Biochemist: The target is a molecular chaperone from Bacilli, with this sequence: MKINITKLGLRKKSAEVKTTVGVVEKAQNLQIQLLKSDAVDFTNDDPLAVLETQKKMVQGLLQFMIDIFKLSDKEVEKIKSTLDFTDFQNFMAYVLFRFQGMSDEDWETVTKQQTEESADPKESN

The starting minibinder is: MTAKEKIEKVIRDFKRMIREMKKVFRAKGIPLDSPDAKFLLKVLEIFRKWGIVKVLVERAERKEKNGGGDEDEDN

In silico complex, binder last:
């Protein structure tokens, strides 16, 4: 499976990910962790508990990305220093979307309207 | 941009993404109650919550720098 990694700001623009048993297991474990993290209600729970849960999950997402793209320490440091949190979230959503069998074209459909809404103010009717 | 306005933007942006993702599922014949669709929609809901938490943390950090004098307690 070829994944577009242009948004990471690295020299590579794509990564070939073989869907081996090991990769599938890592993706399934990540899915379980994400679903467990949703048990925390930021409206009713202690804000520190919410932040700790988010921090753990962000670290898990980052480690998953390192493992499946086989990122070097230099690449990880560049990503940590240059990729803002919102872009990181959107990239991880894209990766998870692709792991569910969806295409780059499908992802462009999901995200293209955010760009076109900004570029087309006359559509306010 | 106020914290309230930032939160409203996060909510609006993720509502739009969720709506468009549902359209993609329907166009591909993927049931919205399938495990794969439920998971991806849940991911967007989780990330919306994270965006809101980020805004609230930024607001709390500004209050700390300002000495906390504007904390009116709702007793």
């Amino acid at each position: 499976m070829k994944i577009n990694i242009t948004k990471l700001g690295l020299r590579k623009k794509s990564a070939e990910v073989k869907t081996t048993v090991g990769v599938v297991e890592k993706a399934q474990n990540l899915q379980i962790q994400l679903l467990k993290s949703d048990a925390v209600d930021f409206t009713n729970d202690d804000p520190l508990a919410v932040l700790e849960t988010q921090k753990k999950m962000v670290q898990g997402l980052l480690q998953f990305m390192i493992d499946i793209f086989k990122l070097s320490d230099k690449e990880v440091e560049k990503i940590k220093s240059t990729l803002d949190f919102t872009d990181f979230q959107n990239f991880m959503a894209y990766v998870l979307f692709r792991f569910q069998g969806m295409s780059d074209e499908d992802w462009e459909t999901v995200t293209k309207q955010q760009t076109e809404e900004s570029a087309d103010p006359k559509e306010s009717n | 941009m106020t914290a309230k306005e930032k939160i409203e933007k996060v909510i609006r942006d993720f509502k739009r993404m969720i709506r468009e993702m549902k359209k993609v599922f329907r166009a591909k014949g993927i049931p919205l109650d399938s495990p794969d669709a439920k998971f991806l929609l849940k991911v967007l809901e989780i990330f919306r919550k994270w965006g809101i938490v980020k805004v609230l943390v930024e607001r709390a950090e500004r209050k700390e720098k300002n000495g906390g004098g504007d904390e009116d307690e709702d007793n």

Structural biologist: All the structures and binding effects discussed here are computed predictions rather than measurements.

Biochemist: What does I46V do in the binder's second helix?

Structural biologist: It is expected to reduce affinity. Binder Ile46 rests against target Leu34 and Asp38, while valine, a carbon shorter, keeps only Leu34. Binder Val43 picks up target Ala93, but that apparently cannot make up for the lost reach.

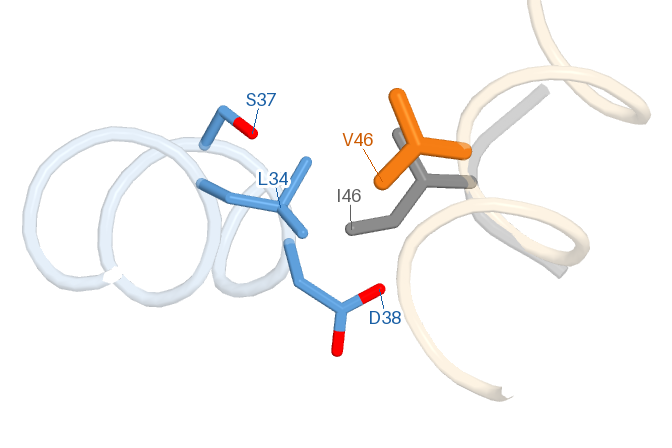
I46V is shown near target Leu34, Ser37 and Asp38, with the old side chain gray, the new one orange and target residues blue. These views use one predicted model apiece and draw its polar contacts as dashes; only those that persist from model to model count as bonds in the text.

Biochemist: And W50V, a turn further along?

Structural biologist: That is expected to reduce affinity sharply. Binder Trp50 spans target Gln54, Met57, Val58, Leu61, Phe85 and Gln89. The variant yields no reliable bound structure, plausibly because valine cannot fill the largely hydrophobic space that the indole ring occupies.

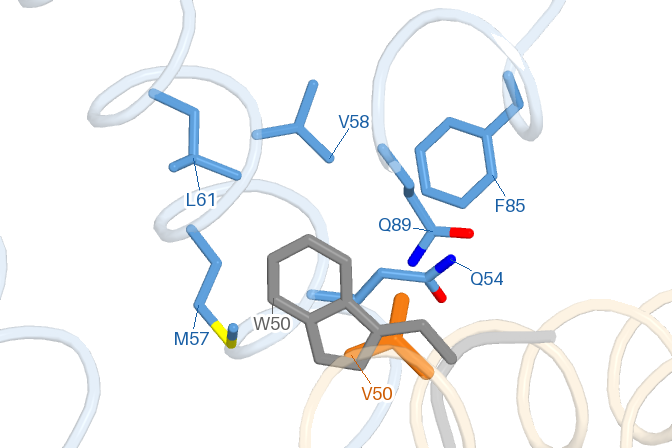
W50V is shown with target Gln54, Met57, Val58, Leu61, Phe85 and Gln89.

Biochemist: What about R12E/R19K/D74E?

Structural biologist: Predicted affinity is essentially unchanged, so the parent sequence stays. Binder positions 12 and 19 in the first helix, and 74 in the tail, have no persistent contact with the target before or after mutation.

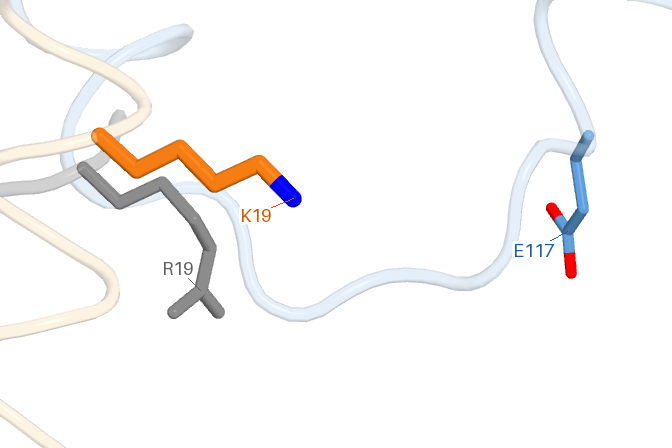
R19K is shown with target Glu117.

Biochemist: How does L40V fare in the second helix?

Structural biologist: A large reduction in affinity is expected. Binder Leu40 nestles against target Leu96, Phe97 and Gln100, and with valine the binder cannot be placed with confidence. Valine's shorter reach and lower helix propensity could both contribute.

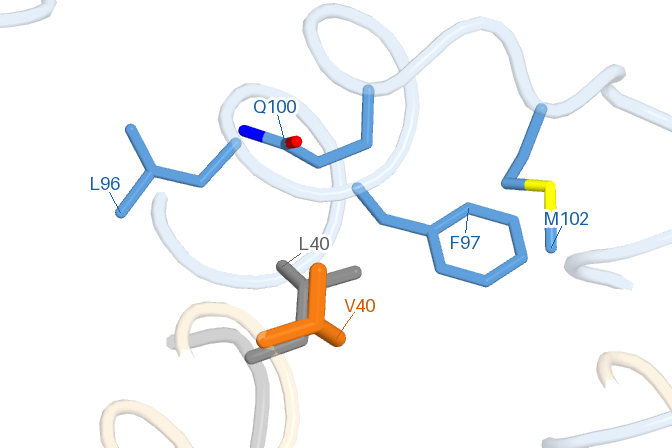
L40V is shown with target Leu96, Phe97, Gln100 and Met102.

Biochemist: And F47W, in the same helix?

Structural biologist: It is expected to reduce affinity. Binder Phe47 fits among target Leu61, Gln89, Met92 and Ala93, with a backbone hydrogen bond to Gln89. Tryptophan reaches target Leu34 but loses Met92, Ala93 and that bond, while binder Trp50 loses target Leu61. The larger ring seems to fit less well.

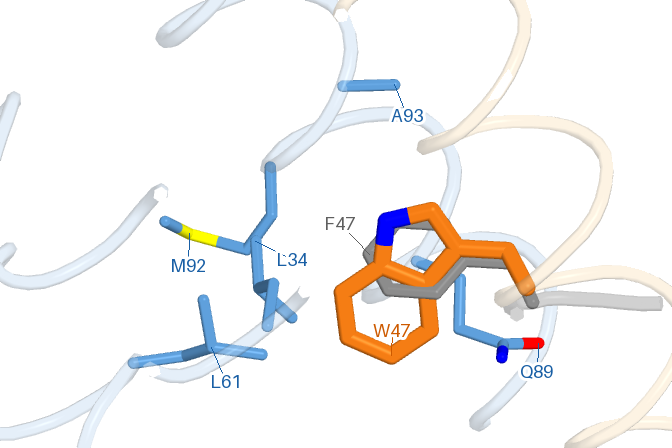
F47W is shown with target Leu34, Leu61, Gln89, Met92 and Ala93.

Biochemist: What happens with D36F, early in that helix?

Structural biologist: Reduced affinity is predicted. Binder Asp36 only grazes target Gln100, whereas phenylalanine lies against it. That added contact does not explain the loss.

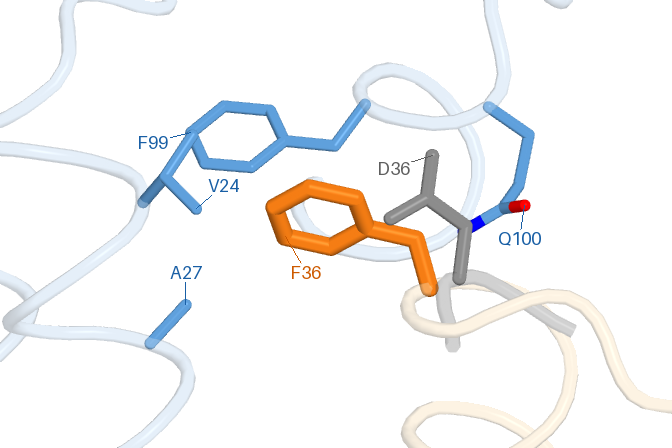
D36F is shown with target Val24, Ala27, Phe99 and Gln100, with the old binder overlaid on the new pose.

Biochemist: What about R16E/E20L/M21F in the first helix?

Structural biologist: This variant is expected to reduce affinity greatly. In the parent sequence, binder Arg16 brushes target Gln113, binder Glu20 meets target Val110, and binder Met21 touches target Phe97 and Val110. No dependable complex emerges for the variant, and the mutations' separate effects are unknown.

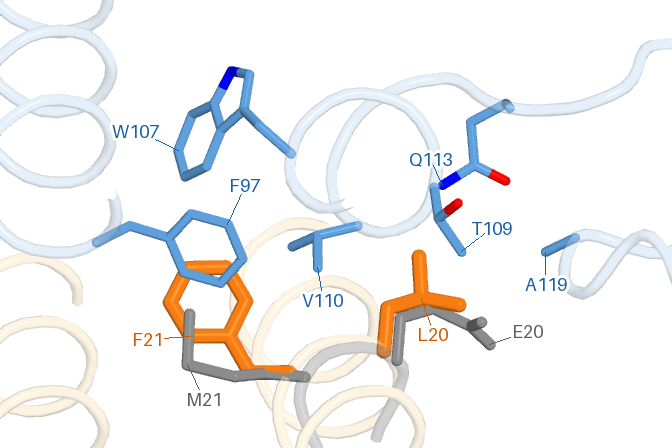
E20L/M21F is shown with target Phe97, Trp107, Thr109, Val110 and Gln113.

Biochemist: And D13L/K28N/K49L, across both helices?

Structural biologist: Affinity is expected to fall steeply. Binder Asp13 has no stable target partner, but binder Lys28 and Lys49 form salt bridges with target Asp106 and Asp38, respectively. Removing those charges may matter, though the variant has no trustworthy pose and no single mutation can be blamed.

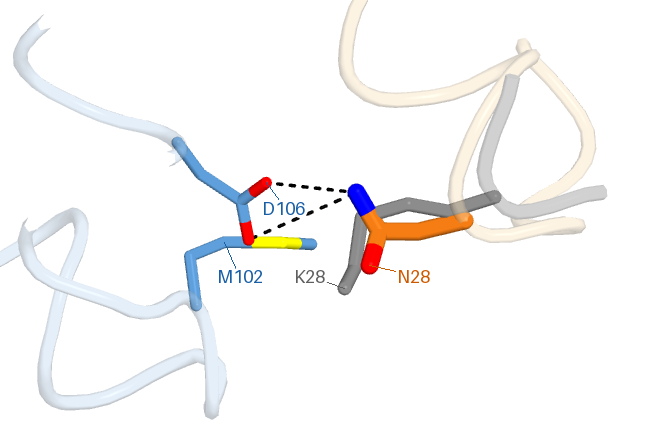
K28N is shown with target Met102 and Asp106.

Biochemist: What does F39L do in the second helix?

Structural biologist: It is expected to enhance affinity, and this variant becomes the parent sequence. Binder Phe39 contacts target Gln31, Leu34, Leu35, Leu96 and Gln100; leucine keeps only Gln31 and Leu35. Some contacts elsewhere also go, but binder Val43 and Phe47 gain target Leu34, and binder Ile46 gains target Leu35. The benefit may come from the neighbors repacking.

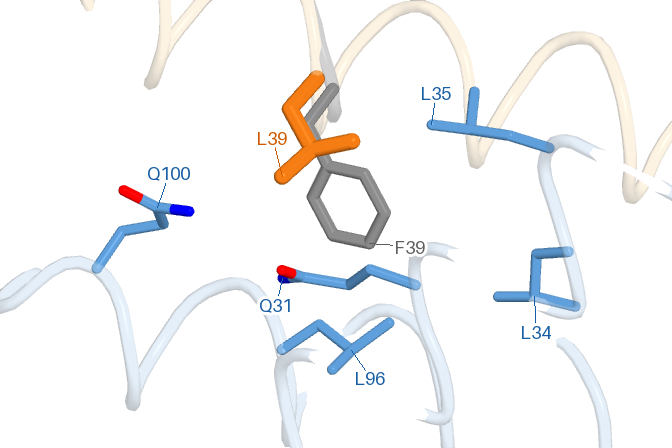
F39L is shown with target Gln31, Leu34, Leu35, Leu96 and Gln100.

Biochemist: How about E20I/F25W/L44A, across both helices?

Structural biologist: Little change in affinity is expected, so it is not kept. Binder Ile20 adds target Trp107 and Gln114 to its Val110 contact. Binder Trp25 trades target Met102 for Phe97 and a hydrogen bond to Gln100, while binder position 44 loses a faint contact with target Ala93. Gains and losses may cancel.

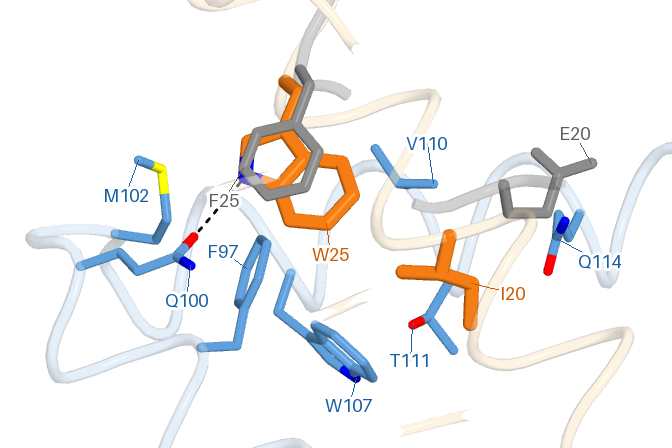
E20I/F25W is shown with target Phe97, Gln100, Met102, Trp107, Val110 and Gln114.

Biochemist: And K54Q, further along the second helix?

Structural biologist: It is expected to enhance affinity greatly, and it joins the parent sequence. Binder Gln54 keeps lysine's contact with target Phe85 and adds a hydrogen bond to the target's own Gln54. A neutral amide, able to donate and accept hydrogen bonds, probably suits this spot better. Binder Met17, Leu40 and Val43 also regain target Trp107, Gln100 and Leu96, respectively.

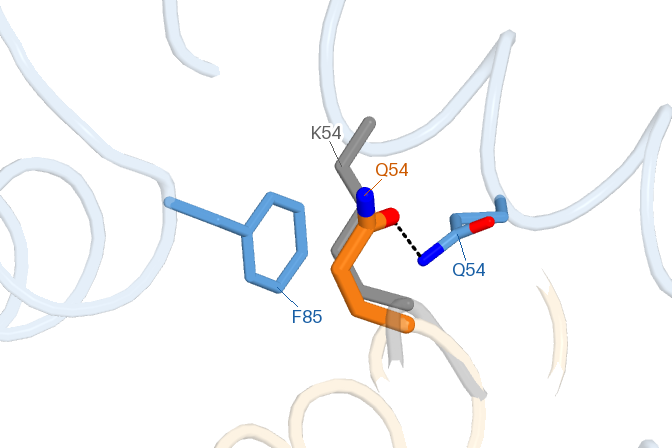
K54Q is shown with target Gln54 and Phe85.

Biochemist: What about E20N/D36T/L39Y, across both helices?

Structural biologist: Enhanced affinity is expected, and all three mutations carry forward. Binder Asn20 keeps glutamate's contact with target Val110 and adds hydrogen bonds to the backbone of target Thr109, Val110 and Lys112. Binder Thr36 adds a hydrogen bond to target Gln100, and binder Tyr39 reaches target Gln100 as well as Gln31. The new polar pairings plausibly help, but no mutation can be credited alone.

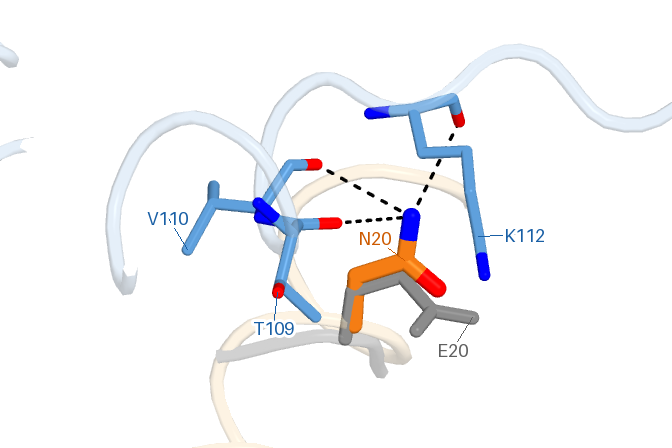
E20N is shown with target Thr109, Val110 and Lys112.

Biochemist: What does K28E do at the end of the first helix?

Structural biologist: Predicted affinity holds about level, and the parent sequence stays. Binder Lys28 touches target Met102 and forms a salt bridge with target Asp106. Glutamate loses both interactions and puts a like charge beside that aspartate, which suggests the bridge contributes little.

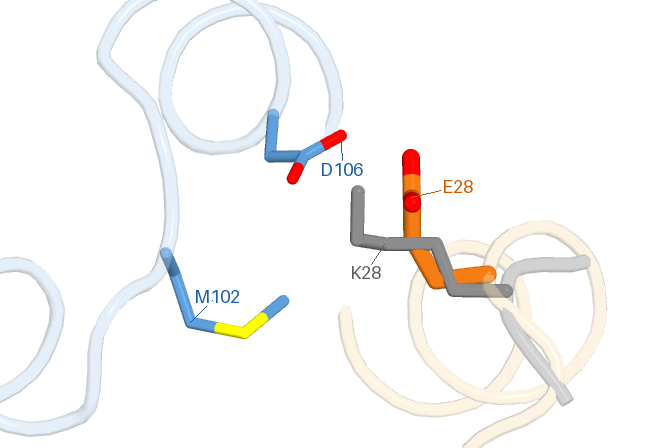
K28E is shown with target Met102 and Asp106.

Biochemist: And Y39V/W50I/G51S in the second helix?

Structural biologist: It is expected to reduce affinity markedly. In the current parent sequence, binder Trp50 lies against target Ser37, Val40, Val50, Thr53, Gln54 and Met57, with hydrogen bonds to Ser37 and Gln54. Isoleucine touches only target Gln54, Met57 and Phe85. Binder Val39 loses target Gln100, and binder position 51 remains marginal. Losing the indole is a likely cause, given W50V, though it is not isolated here.

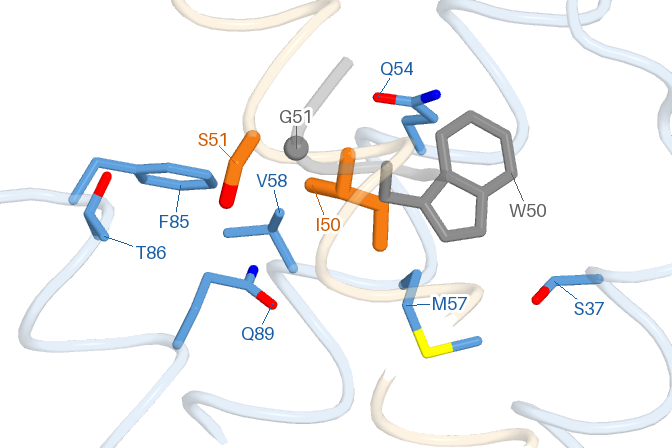
W50I/G51S is shown with target Ser37, Gln54, Met57, Phe85 and Gln89.

Biochemist: How does R19T fare in the first helix?

Structural biologist: No appreciable affinity change is expected, and it is not adopted. Threonine loses the hydrogen bond from binder Arg19 to target Gln114, so that bond appears dispensable.

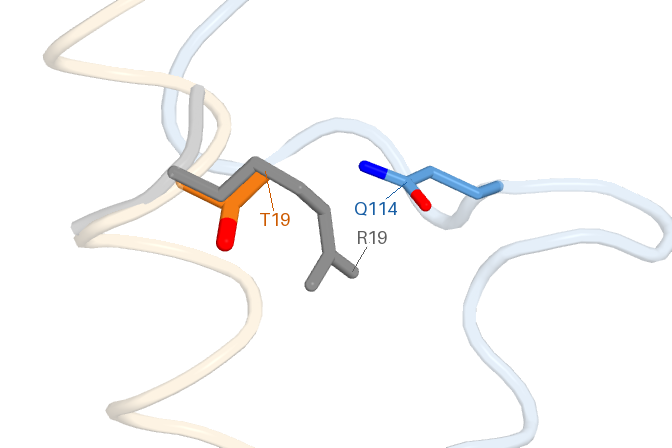
R19T is shown with target Gln114.

Biochemist: And M21Q, nearby?

Structural biologist: Affinity is predicted to stay similar, so methionine remains. Binder Gln21 touches target Phe97 and Val110 just as methionine does, perhaps because the side chains are similar in length and flexibility.

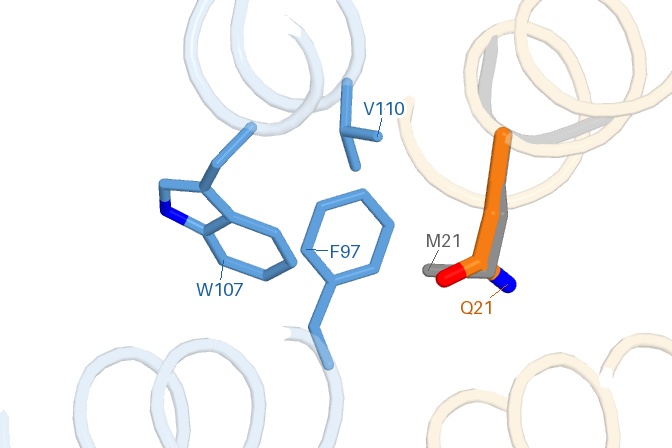
M21Q is shown with target Phe97, Trp107 and Val110.

Biochemist: What about R19N?

Structural biologist: It leaves expected affinity about the same, and arginine stays. Binder Asn19 also gives up the bond to target Gln114, reinforcing the inference from threonine.

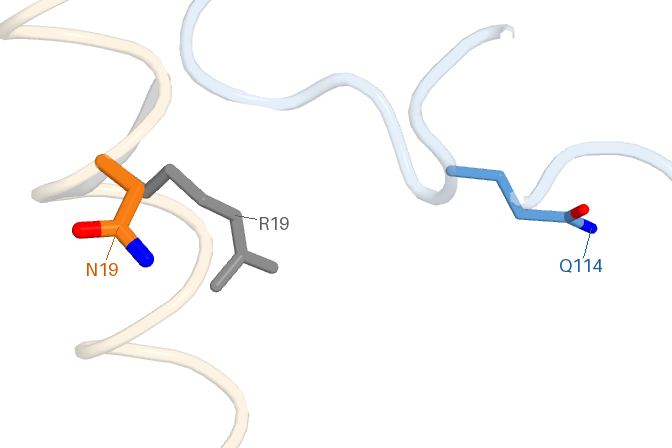
R19N is shown with target Gln114.

Biochemist: What happens with T36N/L40K/F47V in the second helix?

Structural biologist: This variant is expected to reduce affinity. Binder Asn36 and Lys40 both hydrogen bond to the backbone of target Gln100, and the lysine reaches target Met102 as binder Phe25, Lys28 and Ile30 lose it. Binder Val47 keeps target Gln89 but gives up Leu34, Leu61, Met92 and Ala93. Lost hydrophobic packing may outweigh the new bonds, although the effects cannot be separated.

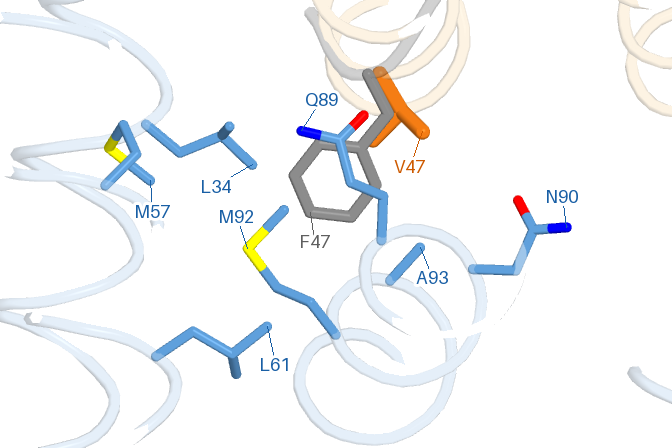
F47V is shown with target Leu34, Leu61, Gln89, Met92 and Ala93.

Biochemist: Which sequence ranks highest overall?

Structural biologist: The variant carrying E20N/D36T/F39Y/K54Q relative to the start, a combination expected to enhance affinity greatly: MTAKEKIEKVIRDFKRMIRNMKKVFRAKGIPLDSPTAKYLLKVLEIFRKWGIVQVLVERAERKEKNGGGDEDEDN

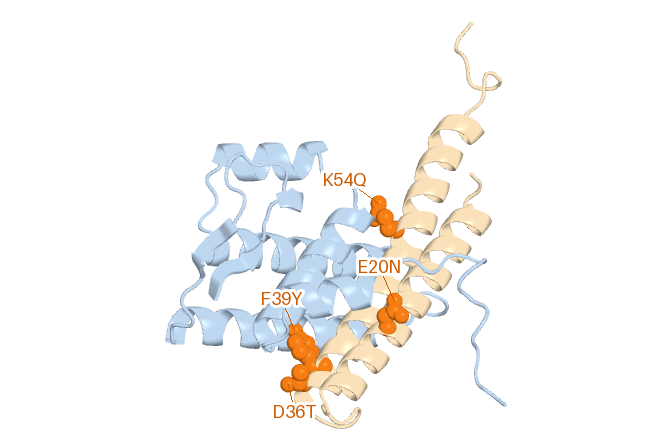
The final complex shows the target in pale blue and the binder in pale orange, with side chains that differ from the start as orange spheres.

Biochemist: So what does this target want from a binder?

Structural biologist: The predictions favor a hydrophobic core on the binder's second helix: Leu40 against target Phe97, Ile46 against target Leu34, Phe47 among target Leu61, Met92 and Ala93, and Trp50 beside target Gln54 and Met57. They disfavor shrinking binder position 40, 46 or 50 to valine, enlarging 47 to tryptophan, or placing phenylalanine at 36.

Around that core, they favor neutral hydrogen-bonding side chains, most clearly binder Gln54 facing target Gln54. Binder Asn20 against the target backbone, with binder Thr36 and Tyr39 beside target Gln100, is favored as a set. Binder positions 19 and 28 appear more forgiving, and 21 accepts glutamine as readily as methionine.